# Notes on an antibody Fv against a bacterial endonuclease: a greasy patch ringed by charge

The target is a bacterial endonuclease, possibly one domain of it, and the binder is an antibody Fv. Residue numbers run sequentially along each chain and are not an antibody numbering scheme.

Target sequence: MWFCYIVKCSDSSYYVGITKDLESRVSEHNAGYGSAYTAARRPVRLLWYEEHETRSSATKREGQIKRWRRAQKETLIAERSHSPV

Starting design: VH: QVQLVQSGAEVKKPGASVKVSCKASGYTSTSYSDHWVRQAPGQGLEWMGTISDEYLGTNYAQKFQGRVSMTRDTSTSTVYMELSSLRYEDTAVYYCARAPGRRTRRGGEKITKYLEYWGQGTLVTVSS VL: QSVLTQPASVSGSPGQSITISCTGTSSDVGSDYEISWYQQHPGKAPKLMIYEDSKRASGVSSRFSGSKSGNTASLTISGLQAEDEADYYCFSRIGFRVYVFGGGTKLTVL

The predicted pose of the binder on its target:
């Protein structure tokens, strides 16, 4: 199982990524081991995720979402298939 | 040595709320998740929900959505579970349990998916 | 609905081996979700016995072993002893940060 996900950074920017272990990945971001982008913009919060059976499917989705404008990302986040409650 | 110590037994009337505490000691990891599990008399274990840090937050079993609230006080190493609108069938022993973090070779922590540490349980009786 | 199905009871004689099953769907018991097993004696909190399908928890006897094949996880107890008489539960994720226990199995040692 792969996850495609969106976190909100401390500057209100969005970061899109993929992982096999979403809980641990969010902890990595907040510990400064996730990426340079998020390490400089801690803390981050999980806003949205989507399950994918393959890395390839998750990667395609990641690329698609990364190209979206902010409003499109916000529409996705507001939909029912979304973040932990 | 890791310990989870829960607050004492409670007797409540139908319609009331109960708040059970679970205090951790001897635990040094920064990543973990806490779970609440209940067991009605003569019944099996029932998972109620989980709480992690503020960035992952909480998630509740659908059955308890709207009636359960889990919070954490990091200054006292205490986690709380509050169950509202109590019914007779909410009579049970309530356990807190912890899924620990494990260090990775990169220096971060992996949050495990198994309940290694358990509190002693808190009996909540709902009676008129 | 995701349900982890365990037999309600199993029994064995001292020295024998028994196996407790835990059956779900591939999304509950399959390759992406780990199974853990818990022992509970009357009046006591549950105790972790097996985690990540087959790893024994610290201090747990090598008589306890876990395995998983298809949609079924198994807890095997060899060399049964009177102290093994308890309730046994499997536990699995069924979604992101969503978990479930099996219905439980009462083990009787005759």

All structures here are models, and every change in binding is a computed prediction, not a measurement.

The site poses a mixed chemical problem. Target residues Phe3, Leu22, Leu46 and Tyr49 offer hydrophobic and aromatic surface, while acidic Asp21, Glu23 and Glu28 lie close to basic Lys20 and Arg45. A binder must cover the greasy part without leaving charges poorly matched.

In the starting model, light-chain Phe96 covers much of the hydrophobic patch. Heavy-chain Leu56 rests on target Glu23 and Val26, and heavy-chain Tyr55 lies against Asn30, Pro43 and Arg45. Charged pairs surround them: heavy-chain Glu54 with target Arg45, heavy-chain Lys113 with Asp21 and Glu23, and light-chain Arg97 with Glu23. Heavy-chain Arg106 hydrogen-bonds to the backbone of target Tyr33 but sits near Arg25, a like charge. This design is the first incumbent.

## 1. Heavy-chain K110R with light-chain R97L

This double variant is predicted to be beneficial and becomes the incumbent. Lys110, in CDR-H3, lies near target Asp21 and Ser24 with little real contact; Arg110 packs against Ser24. In CDR-L3, Arg97 both packs on Glu23 and forms a salt bridge with it, whereas Leu97 keeps only the packing. The modelled pose also shifts: heavy-chain Tyr55 gains a backbone-to-backbone hydrogen bond with Leu46 but leaves Asn30, the backbone of Leu56 bonds to His82, and Ile111 loses its packing on Glu23. Arg106 now packs on Tyr33, away from Arg25. Relief of that like-charge contact may help, but the two substitutions cannot be credited separately.

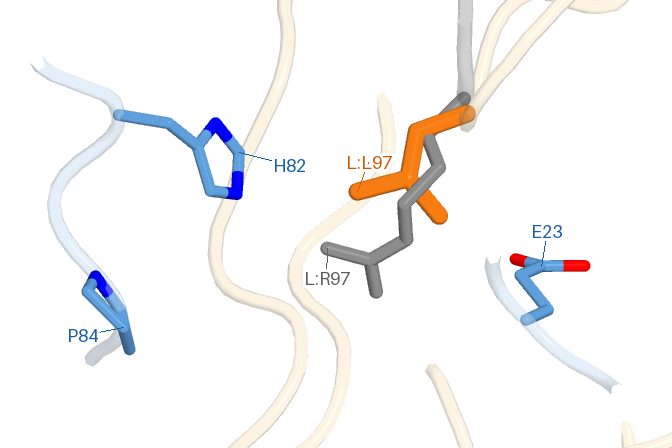
Light-chain R97L, with the old side chain in gray, the new one in orange, and target residues Glu23, His82 and Pro84 in blue. Each close-up shows one of several predicted models, with close polar atoms joined by dashes; a bond that most other predictions lack is treated as absent in the text.

## 2. Heavy-chain Y55V with light-chain S31A

Together these substitutions are predicted to be strongly deleterious, so the incumbent stays. Tyr55, in CDR-H2, packs on target Pro43 and Arg45 and shares a backbone-to-backbone hydrogen bond with Leu46. Light-chain Ser31, in CDR-L1, has no lasting contact with the target. The variant yields no reliable docked arrangement, so its new contacts cannot be read. Valine lacks tyrosine's broad aromatic ring, which is a plausible reason for the loss, though the pairing leaves the blame unassigned.

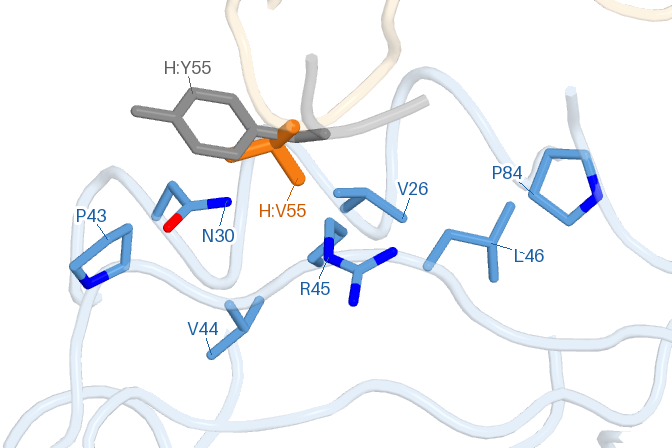
Heavy-chain Y55V, shown with target residues Asn30, Pro43, Arg45 and Leu46 among its neighbours.

## 3. Heavy-chain L56F

The substitution is predicted to be strongly deleterious and is not kept. Leu56, next to Tyr55 in CDR-H2, packs on target Glu23 and Val26, and its backbone hydrogen-bonds to His82. With Phe56 the model no longer settles on a trustworthy pose. Since phenylalanine is also hydrophobic, greasiness alone does not satisfy this position; the larger aromatic side chain may simply fit poorly.

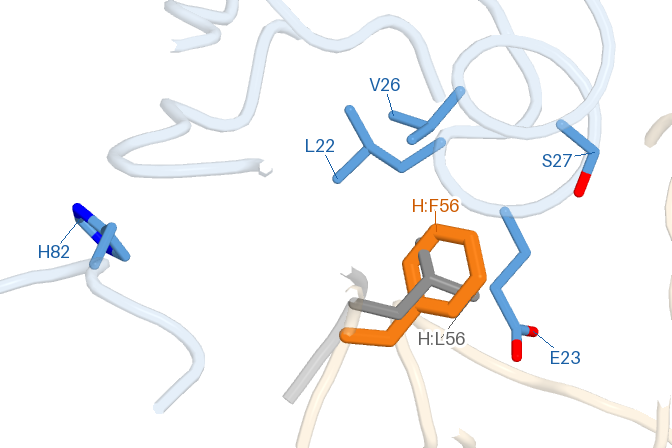
Heavy-chain L56F, shown with target residues Leu22, Glu23, Val26, Ser27 and His82.

## 4. Heavy-chain R106S with light-chain Y99L

A strongly deleterious effect is predicted for this pair, and the incumbent is unchanged. Arg106, in CDR-H3, packs on target Tyr33 and makes a backbone hydrogen bond to it. Tyr99, in CDR-L3, only grazes Glu23. No dependable pose emerges for the variant. Serine is much shorter than arginine and probably cannot cover Tyr33 in the same way, but the simultaneous change at light-chain position 99 keeps this from being a clean test.

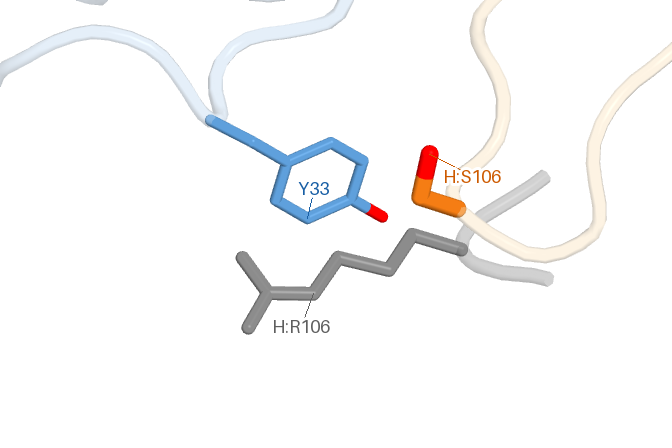
Heavy-chain R106S, shown with target residue Tyr33.

## 5. Heavy-chain L56Y

This variant, too, is predicted to be strongly deleterious, and the incumbent remains. The residue being replaced is again the leucine that packs on target Glu23 and Val26. Tyrosine adds a hydroxyl to the aromatic ring, yet the model again finds no convincing arrangement. Phenylalanine and tyrosine fail alike here, which suggests that the size of the ring, rather than its polarity, is the difficulty.

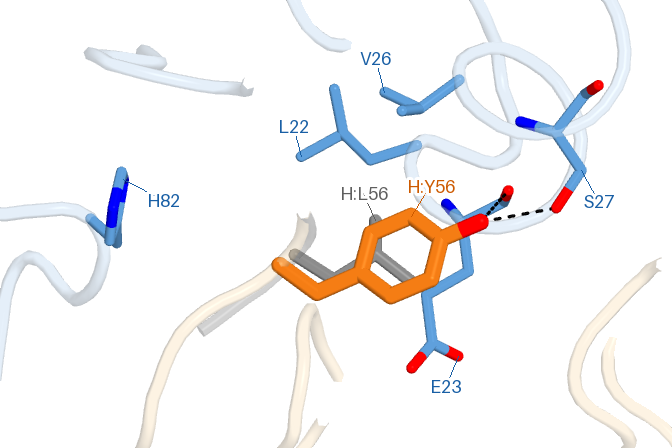
Heavy-chain L56Y, shown with target residues Leu22, Glu23, Val26, Ser27 and His82.

## 6. Heavy-chain E54D with heavy-chain L56F

The combination is predicted to be strongly deleterious; neither substitution is carried forward. Glu54 forms a salt bridge with target Arg45, and Leu56 provides the packing on Glu23 and Val26. Aspartate retains the negative charge on a shorter side chain, but the docked pose is again unreliable, so whether the charge pair survives is unknown. L56F has the same predicted effect alone, so this variant says little about E54D.

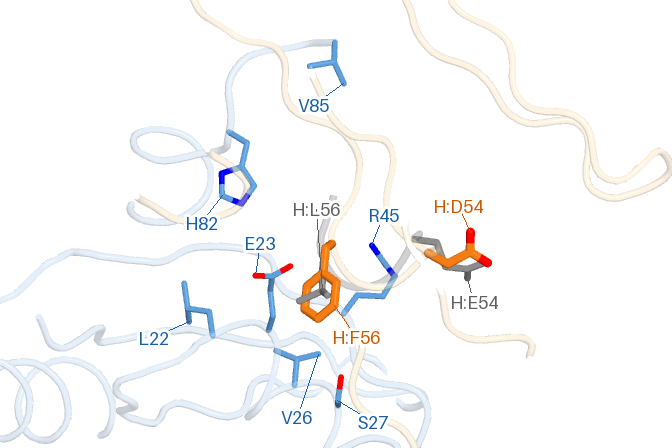
Heavy-chain L56F and E54D, shown with target residues including Glu23, Val26 and Arg45.

## 7. Heavy-chain G108Y with light-chain R93K

This pair is predicted to be beneficial and becomes the new incumbent. Gly108, in CDR-H3, scarcely reaches target Ala31; Tyr108 packs on Glu28, Ala31 and Tyr33. In CDR-L3, Lys93 preserves the salt bridge that Arg93 makes with Glu23 and adds packing against the same residue. Elsewhere, heavy-chain Arg106 gains a salt bridge with Glu28, and light-chain Tyr99 a hydrogen bond to Glu23. The new aromatic surface at position 108 is a likely contributor, but the two substitutions are not separated.

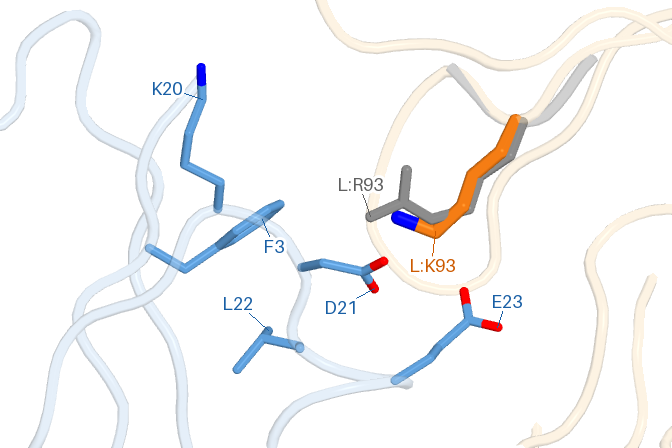
Light-chain R93K, shown with target residues Phe3, Lys20, Asp21, Leu22 and Glu23.

## 8. Heavy-chain E116D

The substitution is predicted to be neutral, and the incumbent is retained. Glu116 belongs to CDR-H3 but has no stable contact with the target, and neither does Asp116. Both side chains are acidic, and shortening one that touches nothing would be expected to matter little.

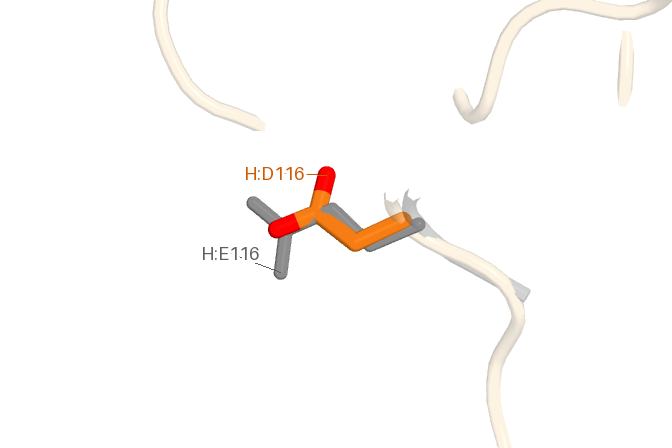
Heavy-chain E116D, with no target residue close enough to be drawn.

## 9. Heavy-chain Y55D

Alone, this substitution is predicted to be strongly deleterious, and it is dropped. The incumbent's Tyr55 packs on target Pro43 and Arg45. Asp55 loses that packing, although it gains a hydrogen bond to Asn30 and keeps the backbone-to-backbone bond with Leu46. The polar gain evidently does not compensate in the prediction, probably because a small, charged side chain cannot replace the tyrosine's aromatic surface.

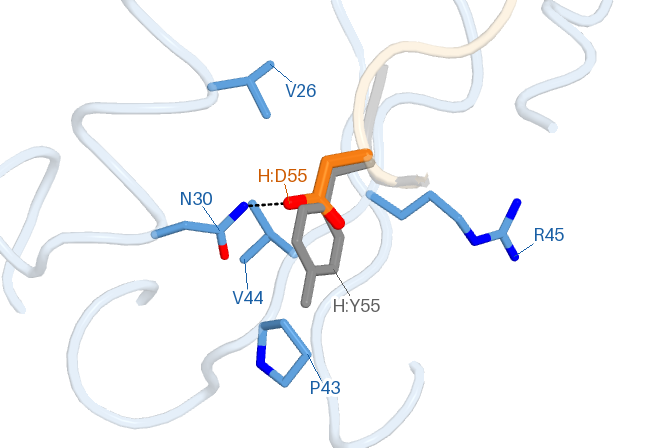
Heavy-chain Y55D, shown with target residues Val26, Asn30, Pro43, Val44 and Arg45.

## 10. Heavy-chain Y55R with light-chain L97T

Strongly deleterious is the prediction for this pair as well, leaving the incumbent in place. Tyr55 contributes its packing on target Pro43 and Arg45, while light-chain Leu97 packs on Glu23 and bonds to it through its backbone. The variant has no dependable pose. Arg55 would bring positive charge towards target Arg45, and Thr97 is smaller and more polar than leucine; either could hurt, and this variant cannot tell them apart.

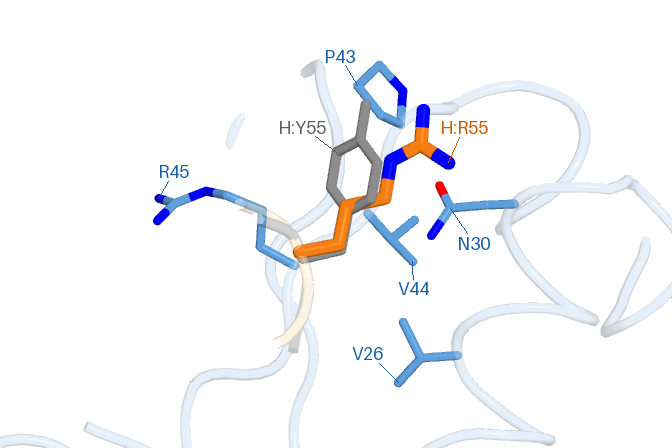
Heavy-chain Y55R, shown with target residues Val26, Asn30, Pro43, Val44 and Arg45.

## 11. Heavy-chain A99S

The substitution is predicted to be beneficial and enters the incumbent. Its cause is not visible at the interface: heavy-chain residue 99, at the start of CDR-H3, has no steady target contact as either alanine or serine. The one recorded change elsewhere is a loss, the hydrogen bond from light-chain Tyr99 to target Glu23. The contacts therefore do not explain the gain.

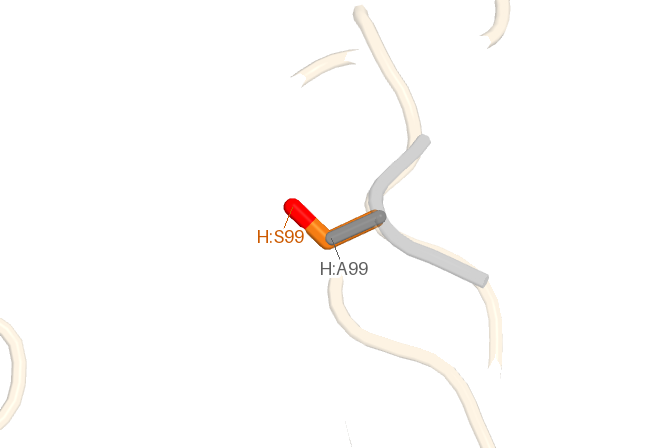
Heavy-chain A99S, with no target residue close enough to be drawn.

## 12. Light-chain K93Q

This variant is predicted to be neutral, so lysine stays. Lys93 packs on target Glu23 and forms a salt bridge with it. Gln93 replaces both with a hydrogen bond to the same residue, while the nearby backbone bond from light-chain Leu97 to Glu23 disappears. A neutral polar side chain seems able to stand in for the positive charge here, suggesting that this salt bridge is not decisive.

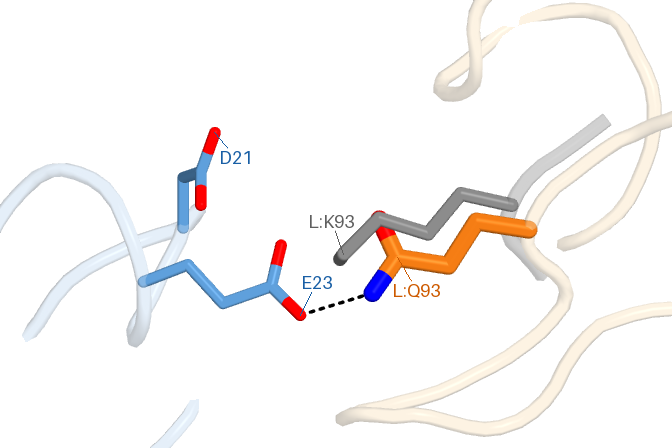
Light-chain K93Q, shown with target residues Asp21 and Glu23.

## 13. Light-chain G95L with light-chain F96V

The two CDR-L3 substitutions together are predicted to be strongly deleterious, and the incumbent stands. Gly95 hardly meets target Glu23, whereas Leu95 packs on Glu51. Next to it, Phe96 spans Phe3, Leu22, Glu23, Leu46 and Tyr49; Val96 retains only Leu22 and Tyr49. The smaller side chain's reduced coverage probably contributes, although the added bulk at position 95 could also be harmful.

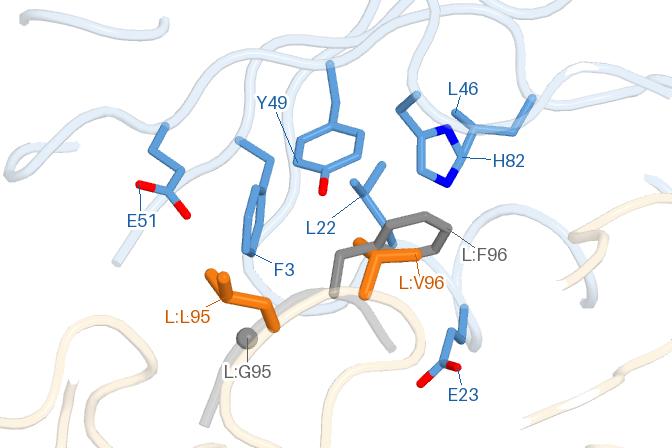
Light-chain F96V and G95L, shown with target residues including Phe3, Leu22, Leu46, Tyr49 and Glu51.

## 14. Light-chain F96L

By itself, this substitution is predicted to be strongly deleterious, and Phe96 is kept. Leu96 still packs on target Leu22, Glu23, Leu46 and Tyr49, and adds His82, but it loses Phe3. The number of neighbours is thus a poor guide. Leucine is hydrophobic but not aromatic, so the phenyl ring itself may be what this pocket of mixed aliphatic and aromatic residues rewards.

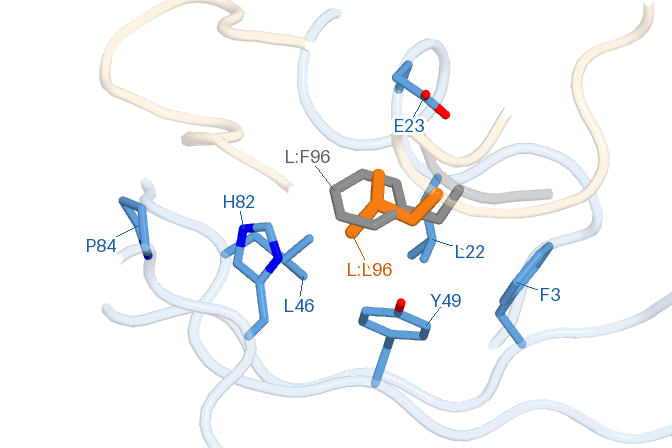
Light-chain F96L, shown with target residues including Phe3, Leu22, Leu46, Tyr49 and His82.

## 15. Heavy-chain T58I

Predicted to be neutral, this substitution is not adopted. Thr58, in CDR-H2, makes only marginal contact with target Val85. Ile58 packs on Pro84 and Val85 and gains a backbone-to-backbone hydrogen bond with Ser83. These additions bring no predicted advantage, and the contacts alone do not show what offsets them.

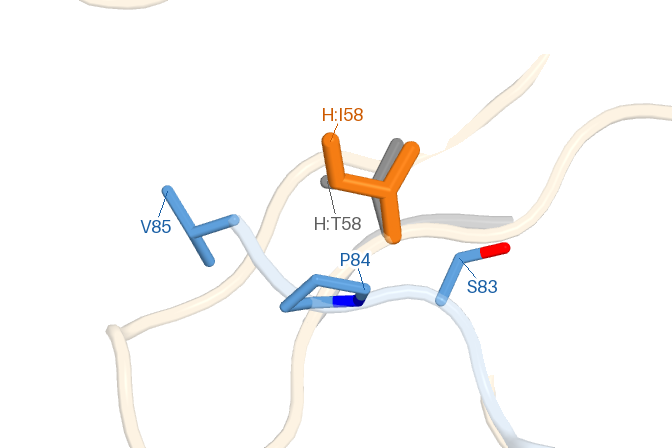
Heavy-chain T58I, shown with target residues Ser83, Pro84 and Val85.

## 16. Light-chain L97A

Here the prediction is strongly deleterious, and the incumbent keeps Leu97. Ala97 preserves the backbone hydrogen bond to target Glu23 but loses the side-chain packing on it. Light-chain Asp32 meanwhile packs on Lys20, without rescuing the variant. As the backbone bond survives, the missing hydrophobic bulk is the likelier reason for the loss.

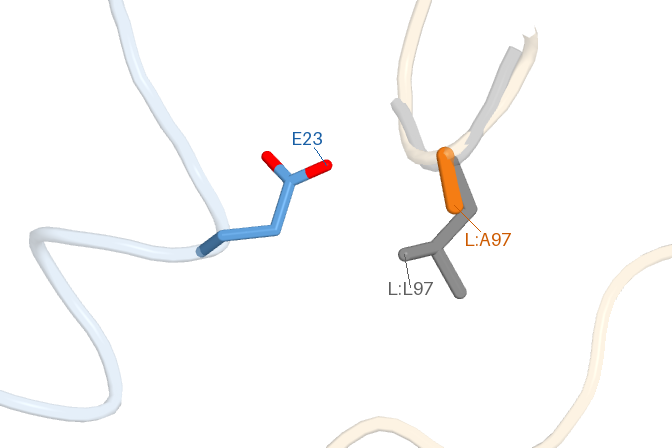
Light-chain L97A, shown with target residue Glu23.

## 17. Light-chain D32A

The substitution is predicted to be neutral, leaving the incumbent as it is. Asp32, in CDR-L1, forms a salt bridge with target Lys20; Ala32 has no steady contact. Losing an opposite-charge pair without a predicted penalty suggests that this one adds little to the modelled binding.

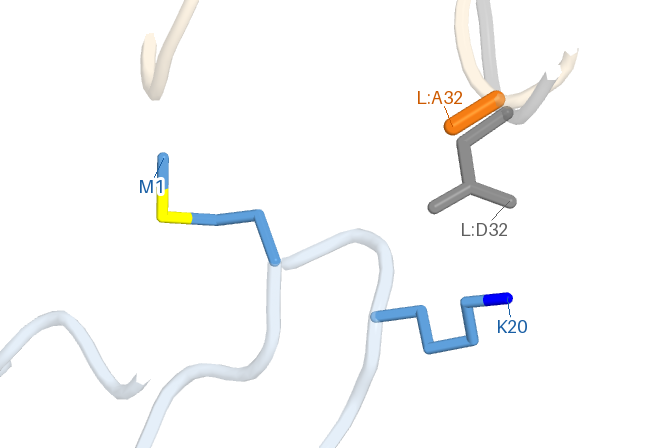
Light-chain D32A, shown with target residues Met1 and Lys20.

## 18. Heavy-chain Y55A

This variant is predicted to be deleterious, plainly but less severely than Y55D, and Tyr55 remains. Ala55 keeps the backbone-to-backbone hydrogen bond with target Leu46 while losing the packing on Pro43 and Arg45. The retained backbone bond is not enough, which points to the tyrosine side chain as the useful part. The heavier predicted cost of aspartate suggests that an acidic group is an added burden here.

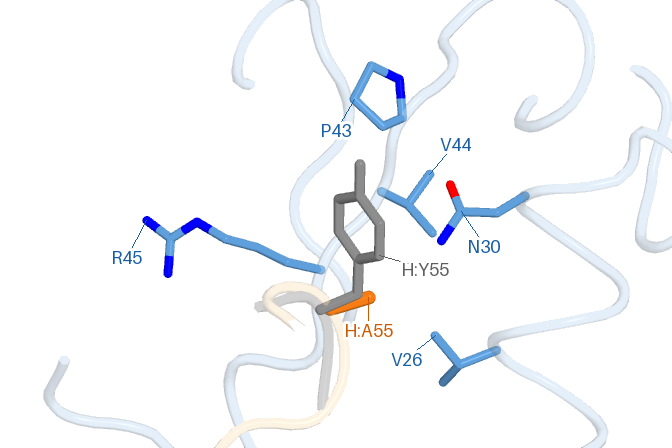
Heavy-chain Y55A, shown with target residues Val26, Asn30, Pro43, Val44 and Arg45.

## The resulting design

The overall best is the incumbent established by heavy-chain A99S. It also carries heavy-chain K110R and G108Y and light-chain R97L and R93K. It is predicted to be far better than the starting design, with a confidently modelled interface.

Final design: VH: QVQLVQSGAEVKKPGASVKVSCKASGYTSTSYSDHWVRQAPGQGLEWMGTISDEYLGTNYAQKFQGRVSMTRDTSTSTVYMELSSLRYEDTAVYYCARSPGRRTRRGYERITKYLEYWGQGTLVTVSS VL: QSVLTQPASVSGSPGQSITISCTGTSSDVGSDYEISWYQQHPGKAPKLMIYEDSKRASGVSSRFSGSKSGNTASLTISGLQAEDEADYYCFSKIGFLVYVFGGGTKLTVL

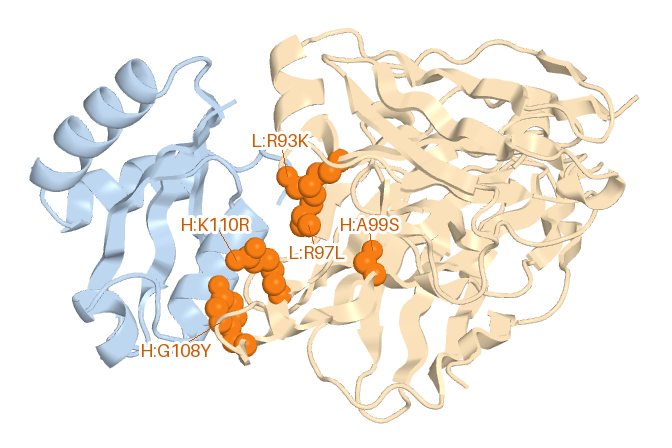
The whole final complex, with the target in pale blue, the binder in pale orange, and side chains that differ from the start as orange spheres.

## What this target wants from a binder

The predictions favor a hydrophobic core held by a few well-fitted side chains. Light-chain position 96 wants phenylalanine over the patch formed by Phe3, Leu22, Leu46 and Tyr49; leucine alone is strongly disfavored, and valine fares no better when paired with G95L. Light-chain position 97 favors leucine against Glu23. Alanine is too small there, while the case against threonine is clouded by its partner substitution.

Heavy-chain position 55 favors tyrosine against Pro43 and Arg45. Alanine and aspartate are each disfavored alone, and valine and arginine fail only in combinations. At neighbouring position 56, leucine is preferred, and larger aromatic side chains are best avoided.

In CDR-H3, tyrosine at 108 and arginine at 110 belong to favorable pairs, so their separate value is unproven. Arg106 looks useful beside Tyr33 and Glu28, but its replacement was tested only together with another change.

Charge deserves selective attention. Light-chain position 93 tolerates lysine or glutamine near Glu23, and the Asp32 pair with Lys20 appears dispensable. The predictions advise against trading the packing core for polar contacts, or assuming that extra contacts at the edge, as with T58I, will improve binding. The benefit of A99S is a reminder that some predicted gains have no visible explanation at the interface.